A surface rich in phenylalanine offers a binder plenty of nonpolar area to bury but few polar groups to fix its orientation. The site on this DUF192 domain-containing protein from Bacillus posed that problem. Phe22, Phe23, Leu26 and Lys27 lay in helical structure, while loops presented Met30, Phe31, His50, Phe52, Phe53 and the stretch from Lys79 to Ser82. All structures and binding effects described here were computed, not observed.

Target sequence: MKLLNTANGIVVAERITNAHSFFSRLKGLMFTRAFPAGSALHIQPCRSIHTFFMNYAIDVVFVDSHFEVVAVLENMQPKRVSKVYSEAASAIELPAGTIERTGINPGMILTRIRRGGNDL

Starting 94-residue minibinder: GKEEMKAFMLKVNQGLIPLIKEKLKELKAGKDVNETIHILEYAANLFREVVKNYAKLAPGDNDEVTRAVAALAKEFKGLDKEFQKAKKEALAAQ

The binder's first helix lay along the target's phenylalanines, and its second reached from target Phe22 past His50 and Phe52 to Val81. Each mutant was made from the working design, the best binder up to that point, and compared with it. All mutations were in the binder.

The first mutant changed phenylalanine 8 to leucine, glycine 15 to proline and leucine 19 to methionine. With these included, the binder was predicted to underperform the working design. Phe8, in the first helix, had touched target Phe23, Leu26, Lys27, Met30 and Phe31, whereas leucine reached only Leu26 and Lys27. Met19 still met target Phe52, and Pro15 gained target Phe53, but proline lacks the amide hydrogen a helix needs. Lost aromatic surface and a strained helix were both plausible costs.

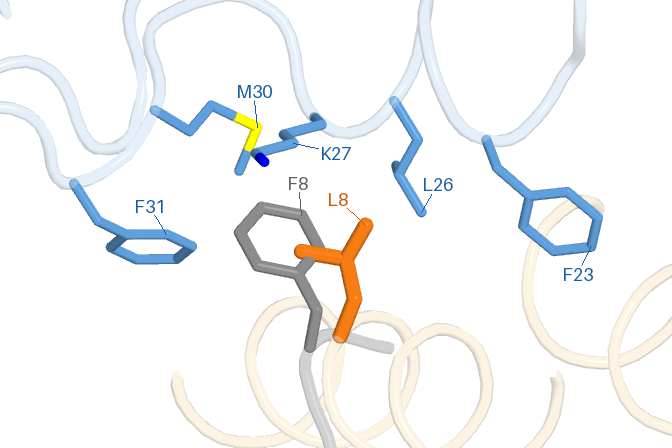
Phenylalanine 8 to leucine beside target Phe23, Leu26, Lys27, Met30 and Phe31, with the old side chain gray, the new one orange and target residues blue. Only one of the repeated predictions is pictured each time, with dashes for its possible hydrogen bonds; the text counts only contacts that most of the models share.

Another mutant combined asparagine 13 to leucine, tyrosine 42 to threonine and glutamate 49 to aspartate. Versus the working design, it was predicted to be the stronger binder, and it took over that role. In the second helix, Thr42 gave up tyrosine's contact and backbone hydrogen bond with target Ser48 but kept His50, Phe52 and Val81. Asp49 largely withdrew from target Phe22, and position 13 stayed off the interface. Fewer contacts did not explain a gain, though a compact threonine may have seated more easily.

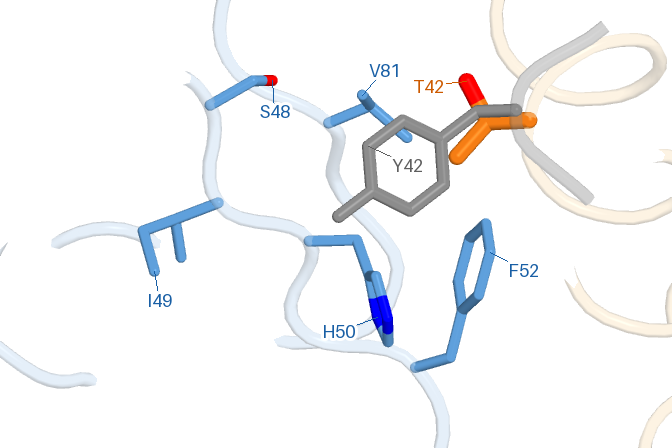
Tyrosine 42 to threonine beside target Ser48, Ile49, His50, Phe52 and Val81.

The mutant bearing phenylalanine 8 to tryptophan, threonine 42 to asparagine and leucine 46 to isoleucine was computed to bind far less strongly. The larger ring at position 8 lost target Leu26. Asn42, more polar and lacking threonine's methyl group, held only target Val81. Ile46, in the second helix, did settle against target His50 and Phe52, which leucine had only grazed, but this evidently did not compensate.

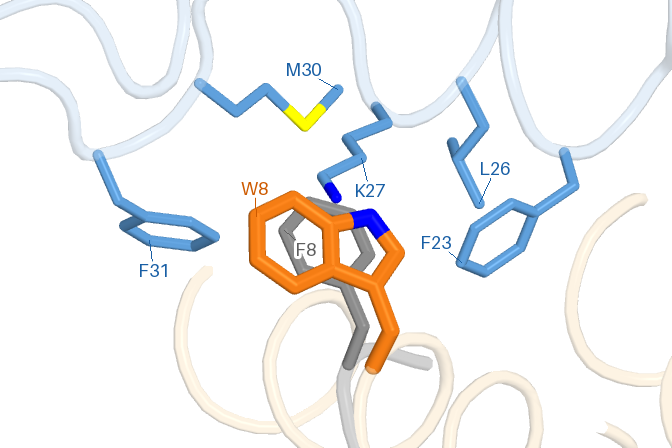
Phenylalanine 8 to tryptophan beside target Phe23, Leu26, Lys27, Met30 and Phe31.

Lysine 11 to tryptophan, leucine 19 to valine and isoleucine 39 to leucine were examined together. Predicted binding was greatly diminished, and the complex could not be modelled reliably. Lys11 had rested against target Phe31, while Leu19 and Ile39 had met target Phe52 from different helices. Reshaping both partners of that ring may have spoiled the fit, but there were no trustworthy new contacts to show it.

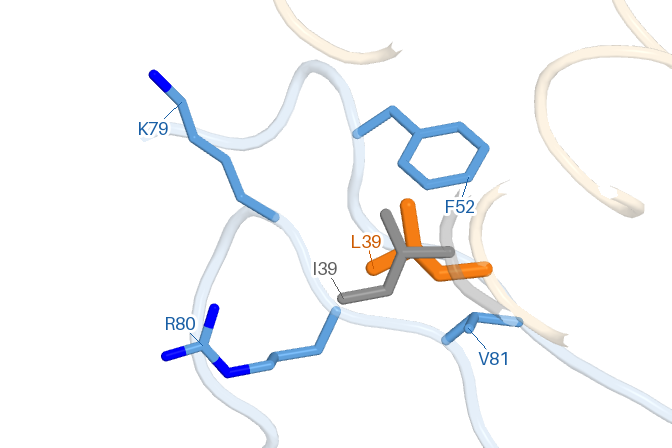
Isoleucine 39 to leucine beside target Phe52, Lys79, Arg80 and Val81.

In the model, methionine 5 to threonine with asparagine 53 to leucine probably lowered affinity. Position 5 still touched target Phe23 and position 53 still touched target Phe22, although binder Met9 shifted from Phe22 to Phe23. Such similar contacts left the loss largely unexplained. Setting a more hydrophobic side chain beside an aromatic ring had brought no evident reward in this pairing.

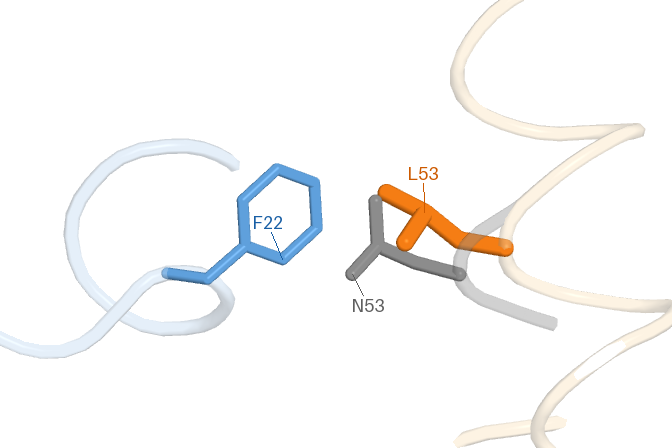
Asparagine 53 to leucine beside target Phe22.

As long as it carried methionine 5 to glutamine, alanine 43 to leucine and leucine 46 to phenylalanine, the binder was expected to trail the working design. Gln5 kept target Phe23, Leu43 kept Phe52, and Phe46 reached Leu26, Met30 and His50. However, binder Thr42 lost target Phe52 and binder Val50 lost target Leu26. The added bulk on the second helix may have pushed these neighbors away.

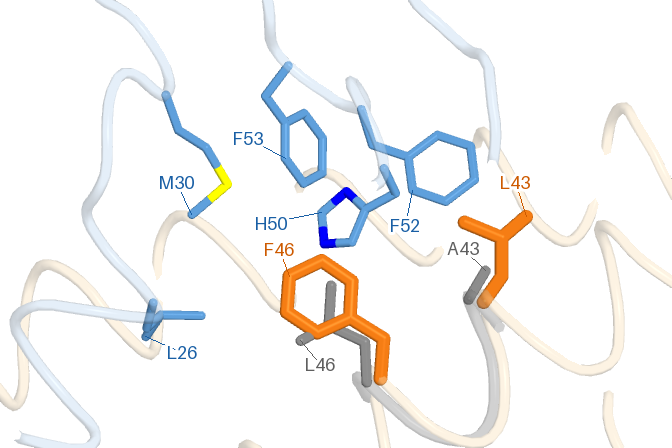
Leucine 46 to phenylalanine and alanine 43 to leucine beside target Leu26, Met30, His50, Phe52 and Phe53.

Lysine 23 to threonine, valine 50 to threonine and glutamate 64 to alanine came next. Against the working design, this mutant was modelled as the stronger binder, and the mutations were carried forward. Positions 23 and 64 had no lasting contact with the target, and Thr50 only brushed Phe22 and Leu26, which valine had pressed against. The gains lay elsewhere: binder Leu46 met target Leu26, Leu19 met target Lys79, and Glu22 formed a salt bridge with that lysine. Removing the positive charge next to Glu22 may have encouraged this pairing.

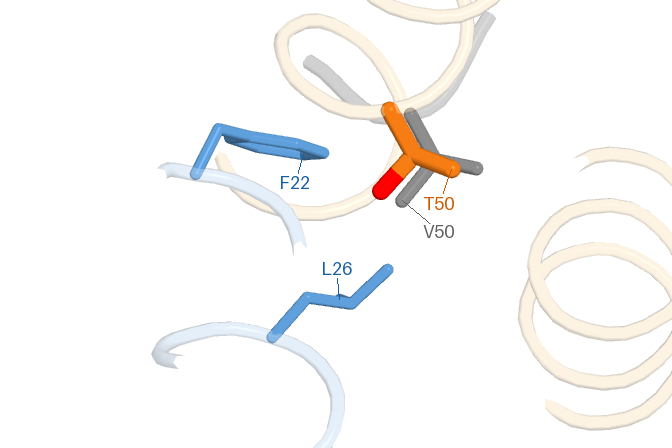
Valine 50 to threonine beside target Phe22 and Leu26.

The mutant with methionine 5 to arginine, leucine 10 to alanine, glycine 15 to lysine and lysine 25 to alanine was predicted to bind more strongly, and became the working design. Gly15 had hardly reached target Phe53, whereas Lys15 lay against both Phe31 and Phe53. Lysine's methylene chain can cover aromatic rings while its charge stays in water, and it suits a helix better than glycine does. Binder Leu19 also gained target Phe53, Arg5 kept Phe23, and both alanines lay off the interface. Lys15 was a plausible contributor, though never tested alone.

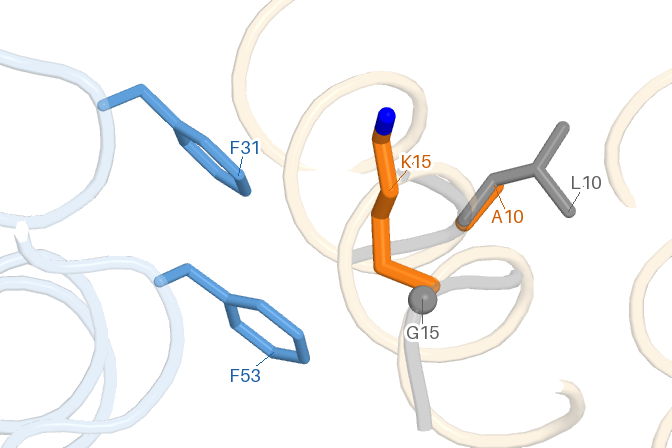
Glycine 15 to lysine and leucine 10 to alanine, with target Phe31 and Phe53.

Arginine 5 to glutamate was then examined with histidine 38 to leucine. Computed binding was enhanced, and both were kept. Glu5 still touched target Phe23 despite the reversed charge. Leu38, in the second helix, gave up histidine's hydrogen bond to the backbone of target Ser82 but stayed against Val81, a natural aliphatic partner. Nearby, binder Glu35 formed a salt bridge with target Arg80, which may have outweighed the lost bond.

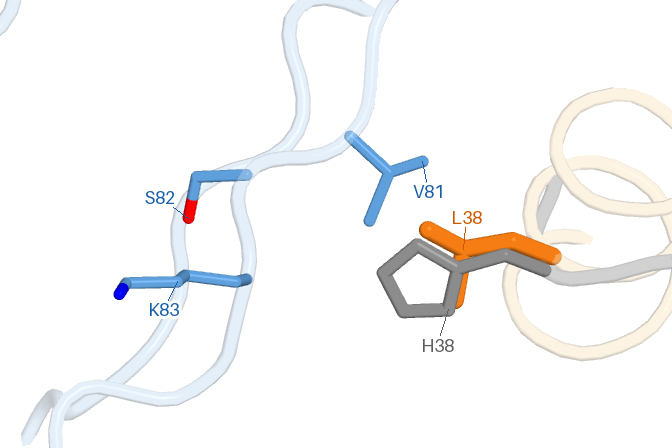
Histidine 38 to leucine beside target Val81, Ser82 and Lys83.

According to the model, combining glutamate 5 to arginine, glutamate 26 to phenylalanine, alanine 43 to glycine and leucine 46 to isoleucine probably lowered affinity sharply. No dependable binding arrangement emerged. In the working design, Glu26 had formed a salt bridge with target Lys79, which phenylalanine could not do. Ala43 had touched target Phe52 and Leu46 target Leu26, and glycine and isoleucine at these positions may also have weakened the second helix.

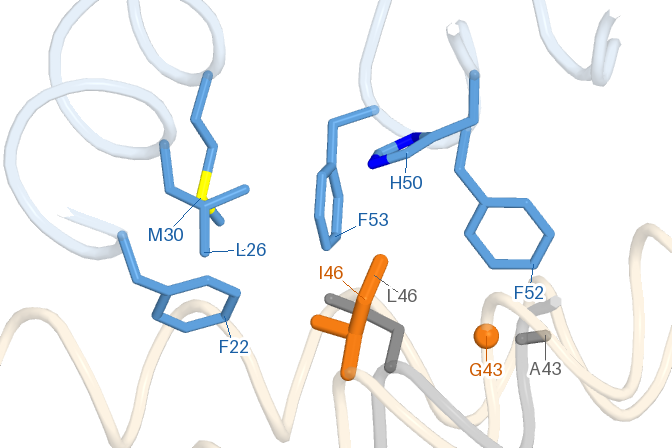
Leucine 46 to isoleucine and alanine 43 to glycine beside target Phe22, Leu26, Met30, His50, Phe52 and Phe53.

With valine 12 to serine, leucine 46 to asparagine and asparagine 53 to glycine, the binder was predicted to fall far short of the working design. Val12, in the first helix, had fitted against target Leu26 and Phe31, but serine only skimmed the surface. Asn46 traded target Leu26 for a hydrogen bond to His50, and Gly53 scarcely reached target Phe22. The salt bridge from binder Glu26 also disappeared. The new hydrogen bond apparently could not repay the lost nonpolar cover.

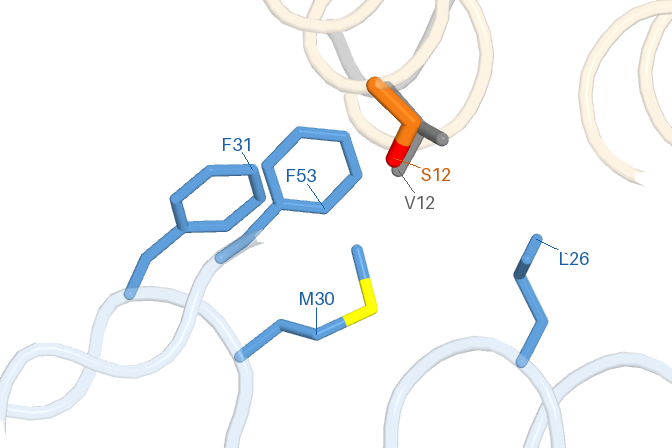
Valine 12 to serine beside target Leu26, Met30, Phe31 and Phe53.

A further mutant paired valine 12 to methionine with isoleucine 39 to tyrosine. Versus the working design, it was expected to be much the weaker binder. Met12 kept target Leu26 and exchanged Phe31 for Met30 and Phe53. Tyr39 spread beyond target Phe52 to Lys79, Arg80 and Val81, while the salt bridges from binder Glu26 and Glu35 vanished. The tyrosine may have intruded where those charges had paired.

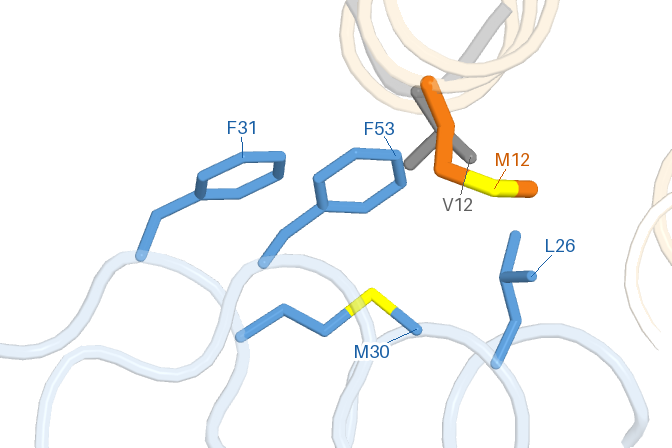
Valine 12 to methionine beside target Leu26, Met30, Phe31 and Phe53.

The mutant with glutamate 5 to glutamine, alanine 25 to lysine and valine 65 to threonine was predicted to bind about as strongly as the working design, which was retained. Gln5 touched target Phe23 as glutamate had, suggesting that the negative charge was dispensable. Position 25 and position 65, in the third helix, stayed clear of the target.

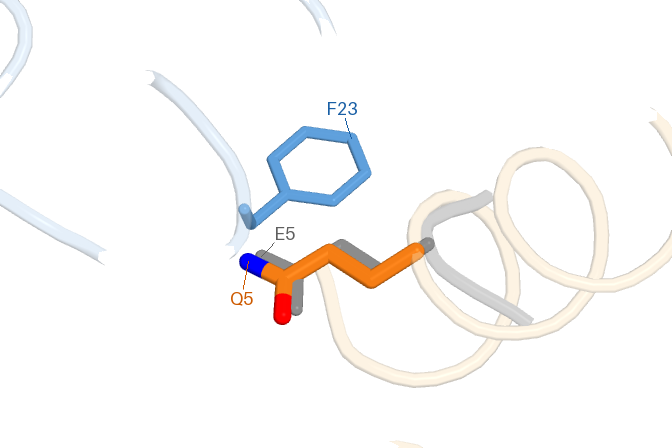
Glutamate 5 to glutamine beside target Phe23.

Lysine 15 to histidine, leucine 16 to tyrosine, glutamate 22 to serine and threonine 50 to methionine were examined as a set. Modelled binding was greatly diminished. His15 kept target Phe31 and Phe53, Tyr16 added Phe52 to its contact with Phe53, and Met50 reached Leu26. But Ser22 lost the salt bridge to target Lys79, and binder Phe8, Val12 and Thr42 lost target Met30, Leu26 and His50, respectively. The larger side chains seemed to have disturbed the existing fit.

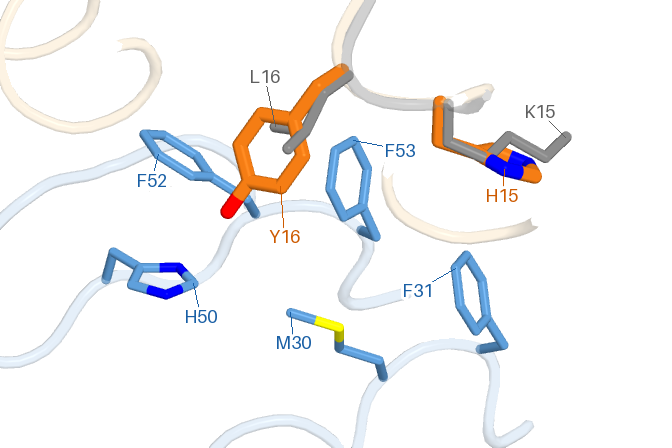
Leucine 16 to tyrosine and lysine 15 to histidine beside target Met30, Phe31, His50, Phe52 and Phe53.

Per the model, glutamate 5 to leucine, lysine 11 to leucine and lysine 15 to glycine together probably caused a large drop in affinity. The leucines kept target Phe23 and Phe31, respectively, but Gly15 lost Phe31 and only grazed Phe53. Binder Phe8 also lost target Phe23, and Leu19 lost target Phe53. This was consistent with a useful role for Lys15, though the leucines could have shared the cost.

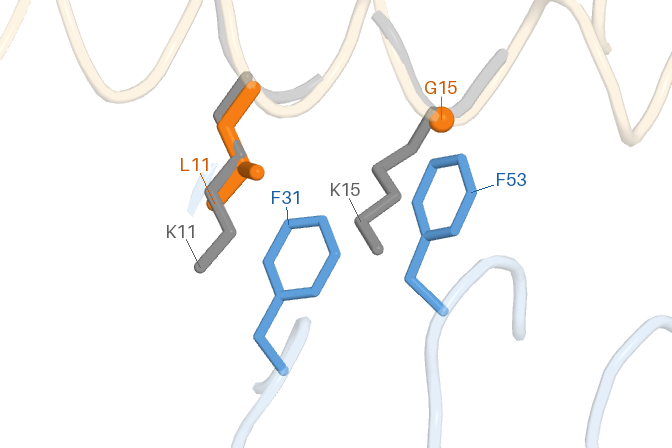
Lysine 15 to glycine and lysine 11 to leucine beside target Phe31 and Phe53.

With arginine 48 to methionine, threonine 50 to valine and alanine 64 to glutamate, the binder was expected to track the working design closely, and it did not replace it. Val50 regained target Leu26 as binder Leu46 lost it, perhaps an even exchange. Positions 48 and 64 remained off the interface. Since two earlier mutations were reversed here, neither Thr50 nor Ala64 appeared essential.

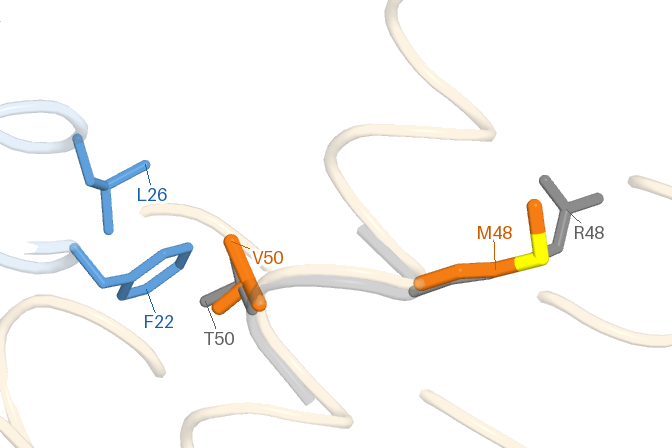
Threonine 50 to valine and arginine 48 to methionine, with target Phe22 and Leu26.

Glutamate 5 to leucine, glutamate 26 to aspartate and leucine 38 to isoleucine gave a mutant that was computed to be a weaker binder than the working design. Leu5 and Ile38 kept target Phe23 and Val81, respectively. Asp26, one methylene shorter than glutamate, no longer reached target Lys79, and binder Glu35 lost target Arg80. Preserving charge was apparently insufficient without preserving reach.

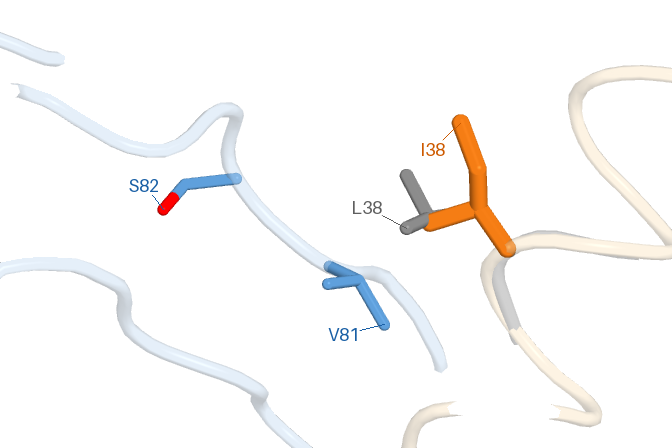
Leucine 38 to isoleucine beside target Val81 and Ser82.

The best design overall was the one completed by arginine 5 to glutamate and histidine 38 to leucine. Relative to the start, it carried Glu5, Ala10, Leu13, Lys15, Thr23, Ala25, Leu38, Thr42, Asp49, Thr50 and Ala64. It was predicted to bind far better, with a confidently modelled interface.

Final sequence: GKEEEKAFMAKVLQKLIPLIKETLAELKAGKDVNETILILETAANLFRDTVKNYAKLAPGDNDAVTRAVAALAKEFKGLDKEFQKAKKEALAAQ

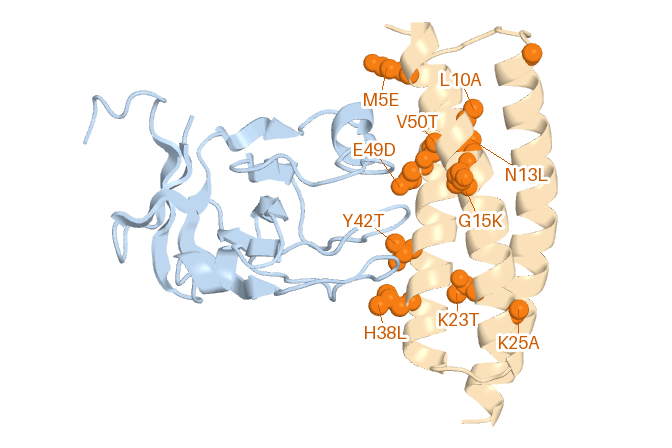
The final complex, with the target pale blue, the binder pale orange and side chains that differ from the start as orange spheres.

Because mutations came in groups, the preferences of individual positions remained inferences. On the binder's first helix, the predictions favored phenylalanine at 8 across the target's Phe23-to-Phe31 patch, a compact valine at 12, long lysines at 11 and 15 against Phe31, and leucines at 16 and 19 against Phe53. On the second, they favored Ile39, Thr42 and Ala43 around target Phe52, Leu38 against Val81, Leu46 against Leu26 and Asn53 beside Phe22. At the edge, they favored full-length glutamates at 22, 26 and 35, paired with target Lys79 and Arg80. Positions 5 and 50 allowed some latitude.

The predictions disfavored extra bulk at 8, 12, 16, 39, 43 and 46, small or polar replacements for the central hydrophobic residues, glycine or proline in the contacting helices, and loss of the salt bridges. Above all, they favored side chains sized to fit the aromatic surface, even over larger ones that touched more of it.